# Nanobody variants against Teth39_1278

The target is the UPF0122 protein Teth39_1278 from Thermoanaerobacter pseudethanolicus: MDDDFLFMTLLYDFYGALLTDKQREIFEMYYLNDYSLGEISELLDISRQGVYDTLKRAESSLEFFEEKLGLVKRHQEIMNKLDKIKKGIEIIRERERDPEILKIIEEIAREIEELNP

The starting nanobody is: QVQLVESGGGLVQAGGSLRLSCAASGFTFSNYRMAWFRRAPGKEREFVAAISANGDRTYYADSVKGRFTISRDHAKNTVSLQMNSLRPEDTAVYYCAAAPRYSGRVRDKEFYEYWGQGTRVTVSA

The predicted pose of the binder on its target:
């Protein structure tokens, strides 16, 4: 899996609403819908250079927002911690025999799954 | 001032091997995805291989998978292309290219900001 591609789409998930309408449209066509620059150019009736320039500005804006806000980094840190908690709960579940405690463990596991669907 | 300088091209018989090298300077090498493209006579540049900025992922055109290997050396700021089992259709000018880590798709030549002057590879029958 290409971590760099996933990172750019994750930036878009967090900050895409802060882009201009044109930037969002071109970004989605290129990154999410797999259009080429030429296809976007034909469909939107703008030059290939115009498509490229708009896309580069969108990329730069998304990176700038993350540099200042760090929401993607924080999200990834939270997901990593939740994964470790999930693994620890599984170990406890495997060793616990008290039905009342096991019921609590199942509730905790369910809450964790809801945070990471 | 950014420079990409290719070397290692030449004439080789079909079935032979060549190793291309590209020396990079003037930018933070570790922040860039590096790639090789090639241009055969009468054709446009086409993607050959790429390697991620940190070196953990490699990408290849279908026509070269299993025969070519891309690698990078962060200490020397070089990227290399080992070309084995060469065929006459591999004849082209080979270009080293650099793109920012997160910019565009790996295979899209438009997103590569820096290009070398190319090195010629000729594979005789």
């Amino acid at each position: 899996m290409d971590d760099d591609f996933l990172f750019m789409t994750l930036l878009y998930d967090f900050y895409g609403a802060l882009l201009t309408d044109k930037q969002r449209e071109i970004f989605e066509m290129y990154y999410l819908n797999d259009y080429s620059l030429g296809e976007i150019s034909e469909l939107l009736d703008i030059s290939r250079q115009g498509v490229y320039d708009t896309l580069k500005r969108a990329e730069s804006s998304l990176e700038f927002f993350e540099e200042k806000l760090g929401l993607v980094k924080r999200h990834q840190e939270i997901m990593n911690k939740l994964d470790k908690i999930k693994k620890g709960i599984e170990i406890i579940r495997e060793r616990e025999r008290d039905p009342e405690i096991l019921k609590i463990i199942e509730e905790i596991a369910r809450e964790i799954e809801e945070l990471n669907p | 001032q950014v420079q990409l300088v290719e070397s290692g091209g030449g004439l080789v018989q079909a079935g032979g091997s060549l190793r291309l090298s590209c020396a990079a300077s003037g930018f933070t090498f570790s922040n860039y995805r590096m790639a090789w493209f090639r241009r055969a006579p009468g054709k446009e540049r086409e993607f050959v291989a790429a390697i991620s900025a940190n070196g953990d992922r490699t990408y290849y055109a279908d026509s070269v998978k299993g025969r070519f290997t891309i690698s990078r050396d962060h200490a020397k700021n070089t990227v290399s292309l080992q070309m084995n089992s060469l065929r006459p259709e591999d004849t082209a000018v080979y270009y080293c290219a650099a793109a920012p880590r997160y910019s565009g798709r790996v295979r899209d030549k438009e997103f590569y900001e820096y290009w070398g002057q190319g090195t010629r590879v000729t594979v005789s029958a």

The site combines the target's acidic N-terminus (Asp2, Asp3, Asp4), an aromatic and aliphatic patch (Tyr30, Leu37, Tyr52, Leu55), and charged residues including Asp34, Arg48, Lys56 and Glu59. The starting nanobody, our first running best, reaches it through CDR3. Numbering is sequential along each chain and follows no antibody scheme.

Every structure and binding effect here is computed by a model that predicts and assesses interfaces; nothing is measured.

## V106H/F111M

What happens if CDR3 takes histidine at 106 and methionine at 111?

Prediction: A large loss of modelled affinity. Binder Val106 only grazes target Asp2, whereas Phe111 lies against target Tyr30, Leu37, Tyr52 and Lys56. The variant cannot be placed reliably, and this pair alone cannot tell us which mutation is responsible.

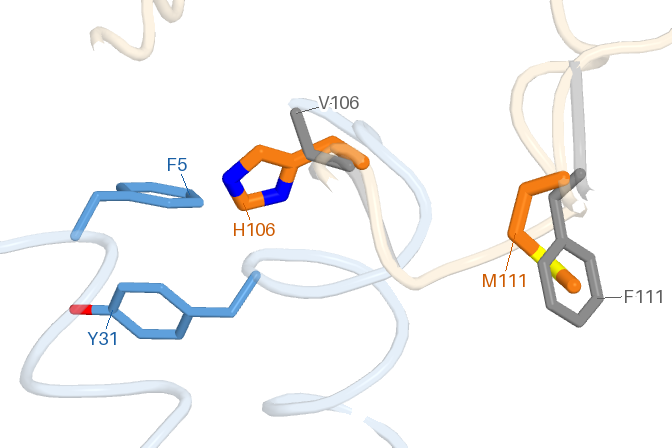
V106H/F111M near target Phe5 and Tyr31, with the old binder overlaid on the new pose, old side chains gray, new ones orange and target residues blue. These views use one predicted model apiece and draw its polar contacts as dashes; some don't hold up in repeat predictions, and the text doesn't count them.

## F111M

How does methionine at binder position 111 fare alone?

Prediction: Computed affinity falls steeply, and no dependable pose emerges. In this sequence, a flexible thioether apparently cannot replace the ring's broad packing against the target patch around Tyr30 and Tyr52.

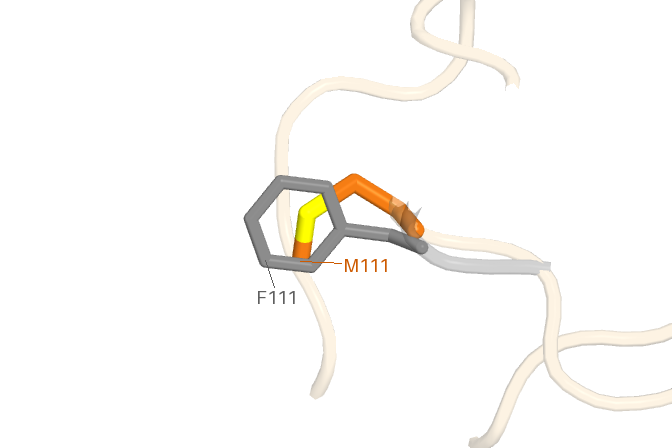
F111M, with the old binder overlaid on the new pose.

## E113N

Can a neutral amide stand in for CDR3's Glu113?

Prediction: The predicted loss is large. Binder Glu113 forms a salt bridge with target Lys56, and asparagine is both shorter and uncharged. Losing that pairing is a plausible cause, though the new placement is too uncertain to interpret.

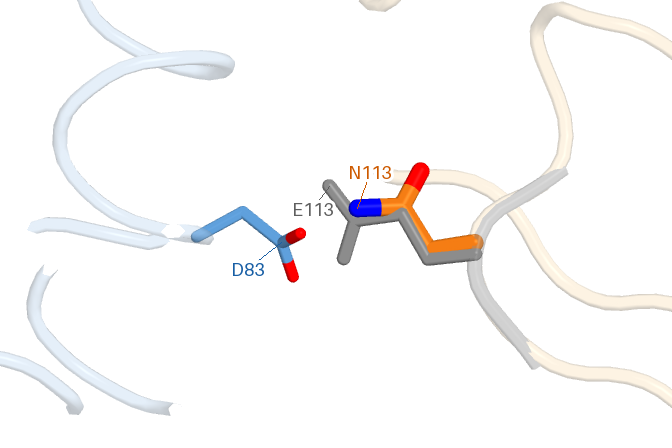
E113N near target Asp83, with the old binder overlaid on the new pose.

## R101K/F111M

What if lysine replaces CDR3's Arg101 alongside F111M?

Prediction: Expected affinity decreases sharply. Binder Arg101 rests against target Asp4 and forms a salt bridge with it. Lysine keeps the charge but lacks the flat guanidinium group. The pose is unreliable, and since F111M alone is already costly here, lysine's effect remains unknown.

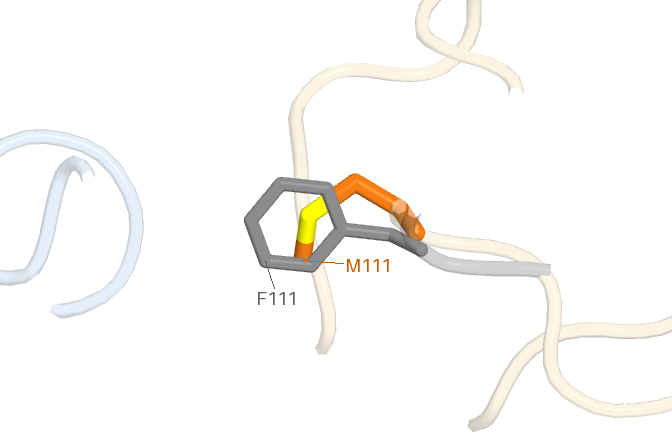
F111M in this double variant, with the old binder overlaid on the new pose.

## D108M/F111V

How does CDR3 respond to methionine at 108 and valine at 111?

Prediction: A large predicted loss follows, with no trustworthy pose. Binder Asp108 touches and hydrogen-bonds to target Tyr30, which Phe111 also contacts. Methionine is a poor hydrogen-bond partner and valine has little reach, so either could weaken the hold on that tyrosine.

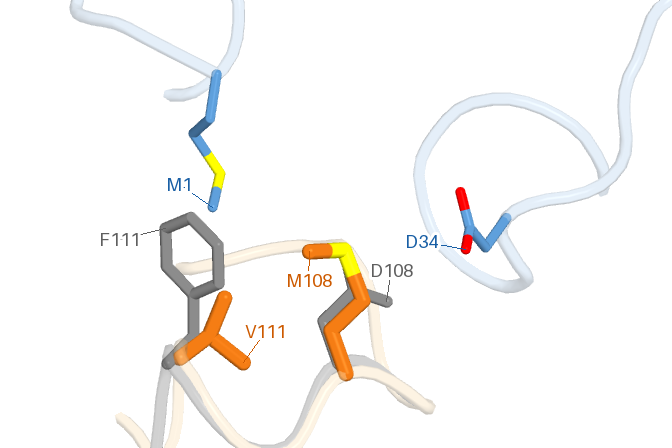
D108M/F111V near target Met1 and Asp34, with the old binder overlaid on the new pose.

## R57L/R101Y

What comes of exchanging two binder arginines for leucine and tyrosine?

Prediction: Modelled affinity drops far below the running best, and the placement becomes uncertain. Arg57 in CDR2 has no steady partner, while Arg101 pairs with target Asp4. Losing that salt bridge seems the likelier cause, but neither mutation is isolated.

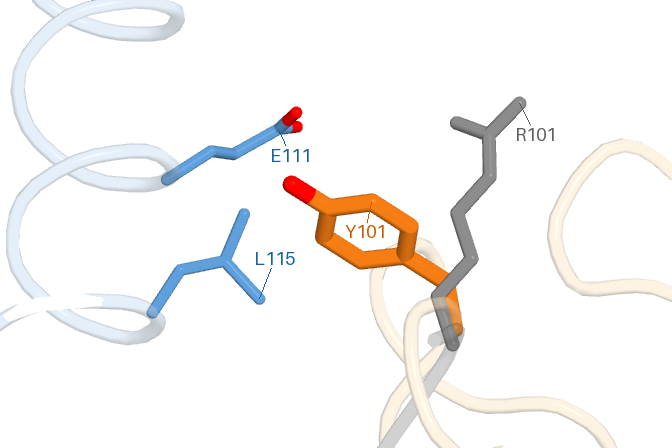
R101Y near target Glu111 and Leu115, with the old binder overlaid on the new pose.

## R57S/V106H

What about serine at binder position 57 with histidine at 106?

Prediction: Computed affinity increases. Ser57 brushes target Met1, where arginine had no lasting contact, and His106 grazes target Asp2 as valine did. Elsewhere, binder Tyr102 gains packing against target Glu63. The benefit may be indirect and cannot be assigned to either mutation. Both carry forward in the running best.

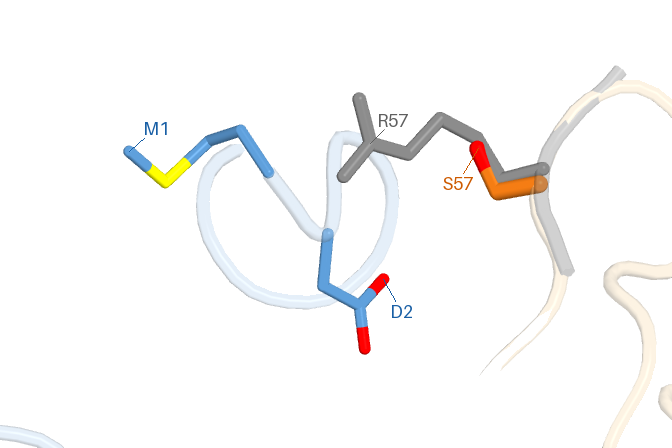
R57S with target Met1 and Asp2.

## F111Y

Does the target accommodate a hydroxyl on binder Phe111?

Prediction: There is a large predicted loss, and the pose is doubtful. Tyrosine keeps the ring that meets target Tyr30, Leu37, Tyr52 and Lys56, so aromaticity alone is insufficient. The hydroxyl may lack room or a hydrogen-bond partner.

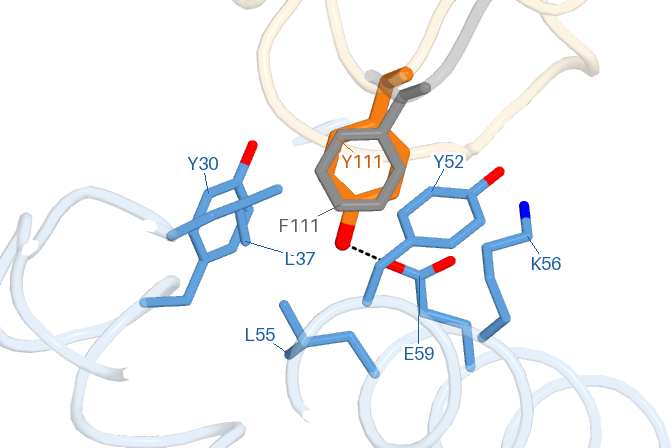
F111Y with target Tyr30, Leu37, Tyr52, Leu55, Lys56 and Glu59.

## F111K

Could lysine serve at the same binder position?

Prediction: Expected affinity decreases greatly, and the binder finds no convincing placement. Lysine would bring a positive charge into phenylalanine's largely nonpolar seat beside target Lys56, which is probably unfavorable.

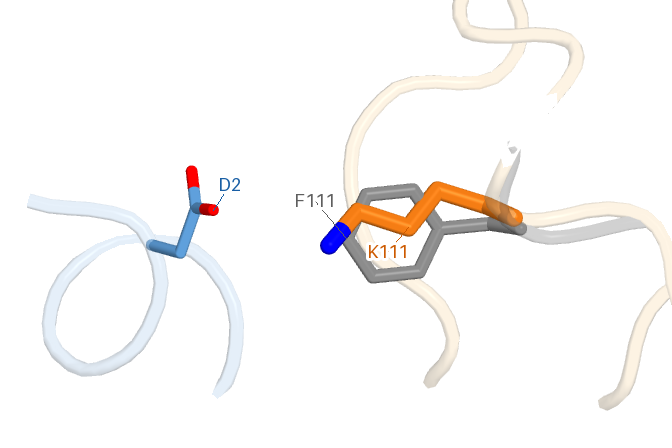
F111K near target Asp2, with the old binder overlaid on the new pose.

## Y102G

What follows when CDR3's Tyr102 becomes glycine?

Prediction: A steep predicted loss. Tyr102 lies against target Asp4, Phe7 and Glu63, and without it the pose is unresolved. Glycine removes that packing surface and may also loosen the loop.

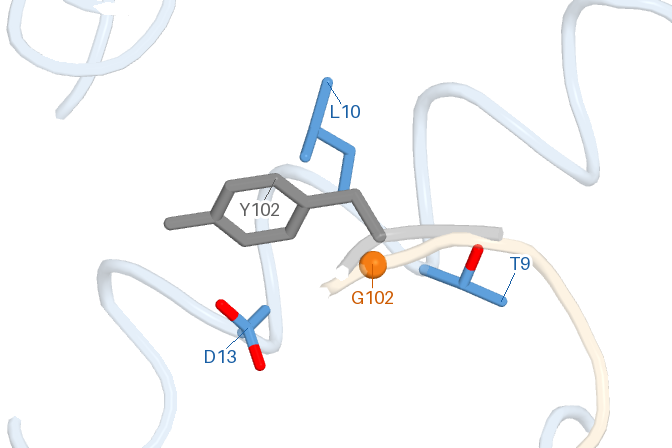
Y102G near target Thr9, Leu10 and Asp13, with the old binder overlaid on the new pose.

## A53Y

What does tyrosine do in place of CDR2's Ala53?

Prediction: It lowers modelled affinity greatly. Ala53 skims target Asp4, but Tyr53 finds no steady partner. Binder Arg101 loses its packing and salt bridge with Asp4, which pairs with binder Arg33 instead, and Tyr102 leaves target Glu63. The bulky ring seems to shift the interface, and new hydrogen bonds from binder Ser57 and Tyr59 to target Asp3 do not compensate.

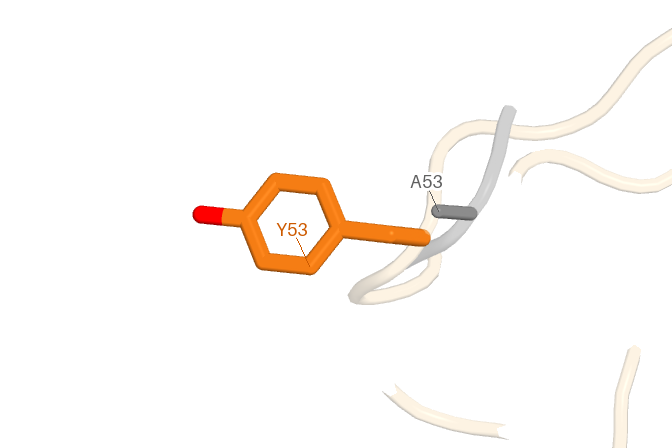
Close-up of A53Y.

## R107Y

And tyrosine in place of CDR3's Arg107?

Prediction: This brings a predicted gain. Arg107 has no consistent contact, while Tyr107 lightly touches target Asp34. Binder Ser103 also loses its hydrogen bond to target Glu59, so the contacts do not explain the improvement. R107Y joins the running best.

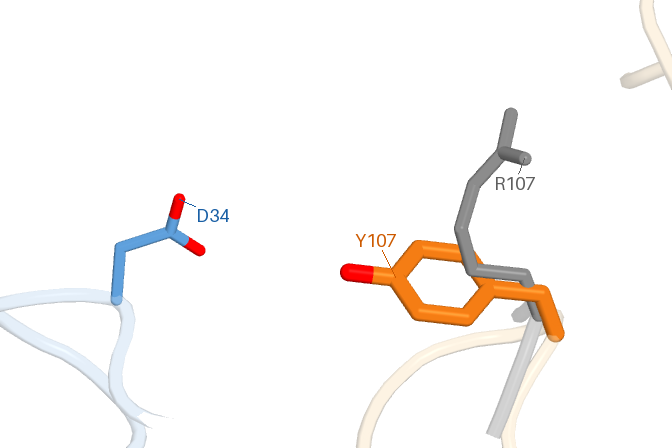
R107Y with target Asp34.

## R101P/F111M

How does the binder fare with proline at 101 and methionine at 111?

Prediction: Computed affinity falls sharply. Pro101 only grazes target Asp4 and Glu63, giving up arginine's salt bridge. Met111 keeps phenylalanine's current contacts with target Tyr30, Tyr52 and Leu55, but loses Leu37 and Lys56. Binder Arg105 loses its hydrogen bond to the backbone of target Tyr35. New hydrogen bonds to target Asp2 and Asp3 apparently cannot offset these changes.

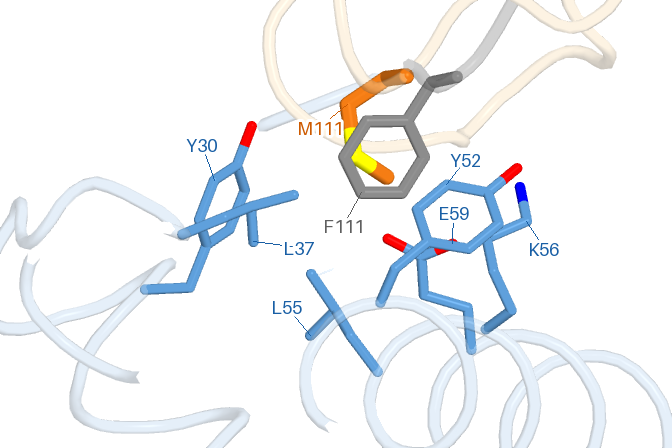
F111M with target Tyr30, Leu37, Tyr52, Leu55, Lys56 and Glu59.

## Y107S/F111M

What if F111M comes with serine at binder position 107?

Prediction: Modelled affinity increases, making this variant the running best. Ser107 gives up tyrosine's light touch on target Asp34. Met111 again meets target Tyr30, Tyr52 and Leu55 while losing Leu37 and Lys56. These losses do not explain the gain, and neither mutation can take sole credit. Methionine's value seems to depend on the surrounding sequence.

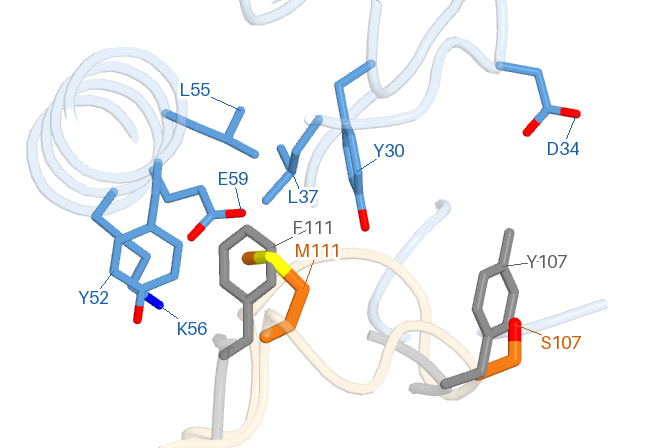
Y107S/F111M with target Tyr30, Asp34, Leu37, Tyr52, Leu55, Lys56 and Glu59.

## The resulting design and its interface

The overall best carries R57S/V106H/R107S/F111M and shows a large predicted gain over the start: QVQLVESGGGLVQAGGSLRLSCAASGFTFSNYRMAWFRRAPGKEREFVAAISANGDSTYYADSVKGRFTISRDHAKNTVSLQMNSLRPEDTAVYYCAAAPRYSGRHSDKEMYEYWGQGTRVTVSA

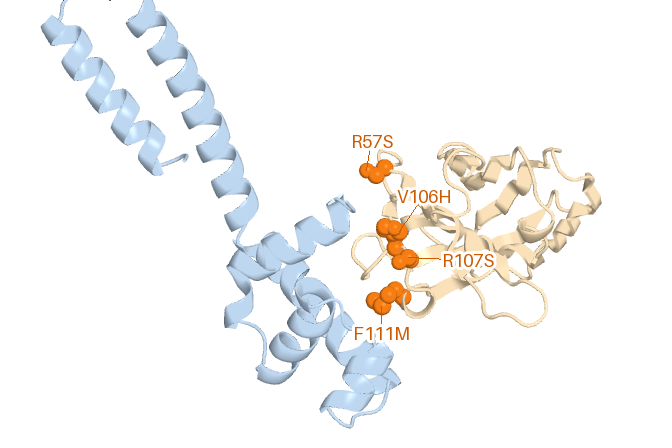
The final complex, with the target pale blue, the binder pale orange and side chains that differ from the start as orange spheres.

The predictions favor a CDR3 that combines charge pairing with nonpolar packing. Near the target's N-terminus, they favor arginine at binder position 101 to pair with Asp4, and tyrosine at 102 to cover target Asp4, Phe7, Met8 and Glu63. Binder His106 hydrogen-bonds to target Asp2, which binder Tyr59 also contacts.

Binder Arg105 and Asp108 hold target Tyr30 through packing and hydrogen bonds, while Arg105 and Glu110 form salt bridges with target Asp34 and Arg48, respectively. Binder Ser103 hydrogen-bonds to target Lys56, and the Gly104 backbone to target Tyr31 and Glu59. These roles rest on modelled contacts, since none of these binder residues is mutated alone.

At binder position 111, the predictions favor a sizeable nonpolar side chain: phenylalanine, or methionine in the company of the other final mutations. They also favor keeping Glu113 acidic and Ala53 small, while serine suffices at 57 and 107. They argue against tyrosine or lysine at 111, glycine at 102, and changes that separate binder Arg101 from target Asp4.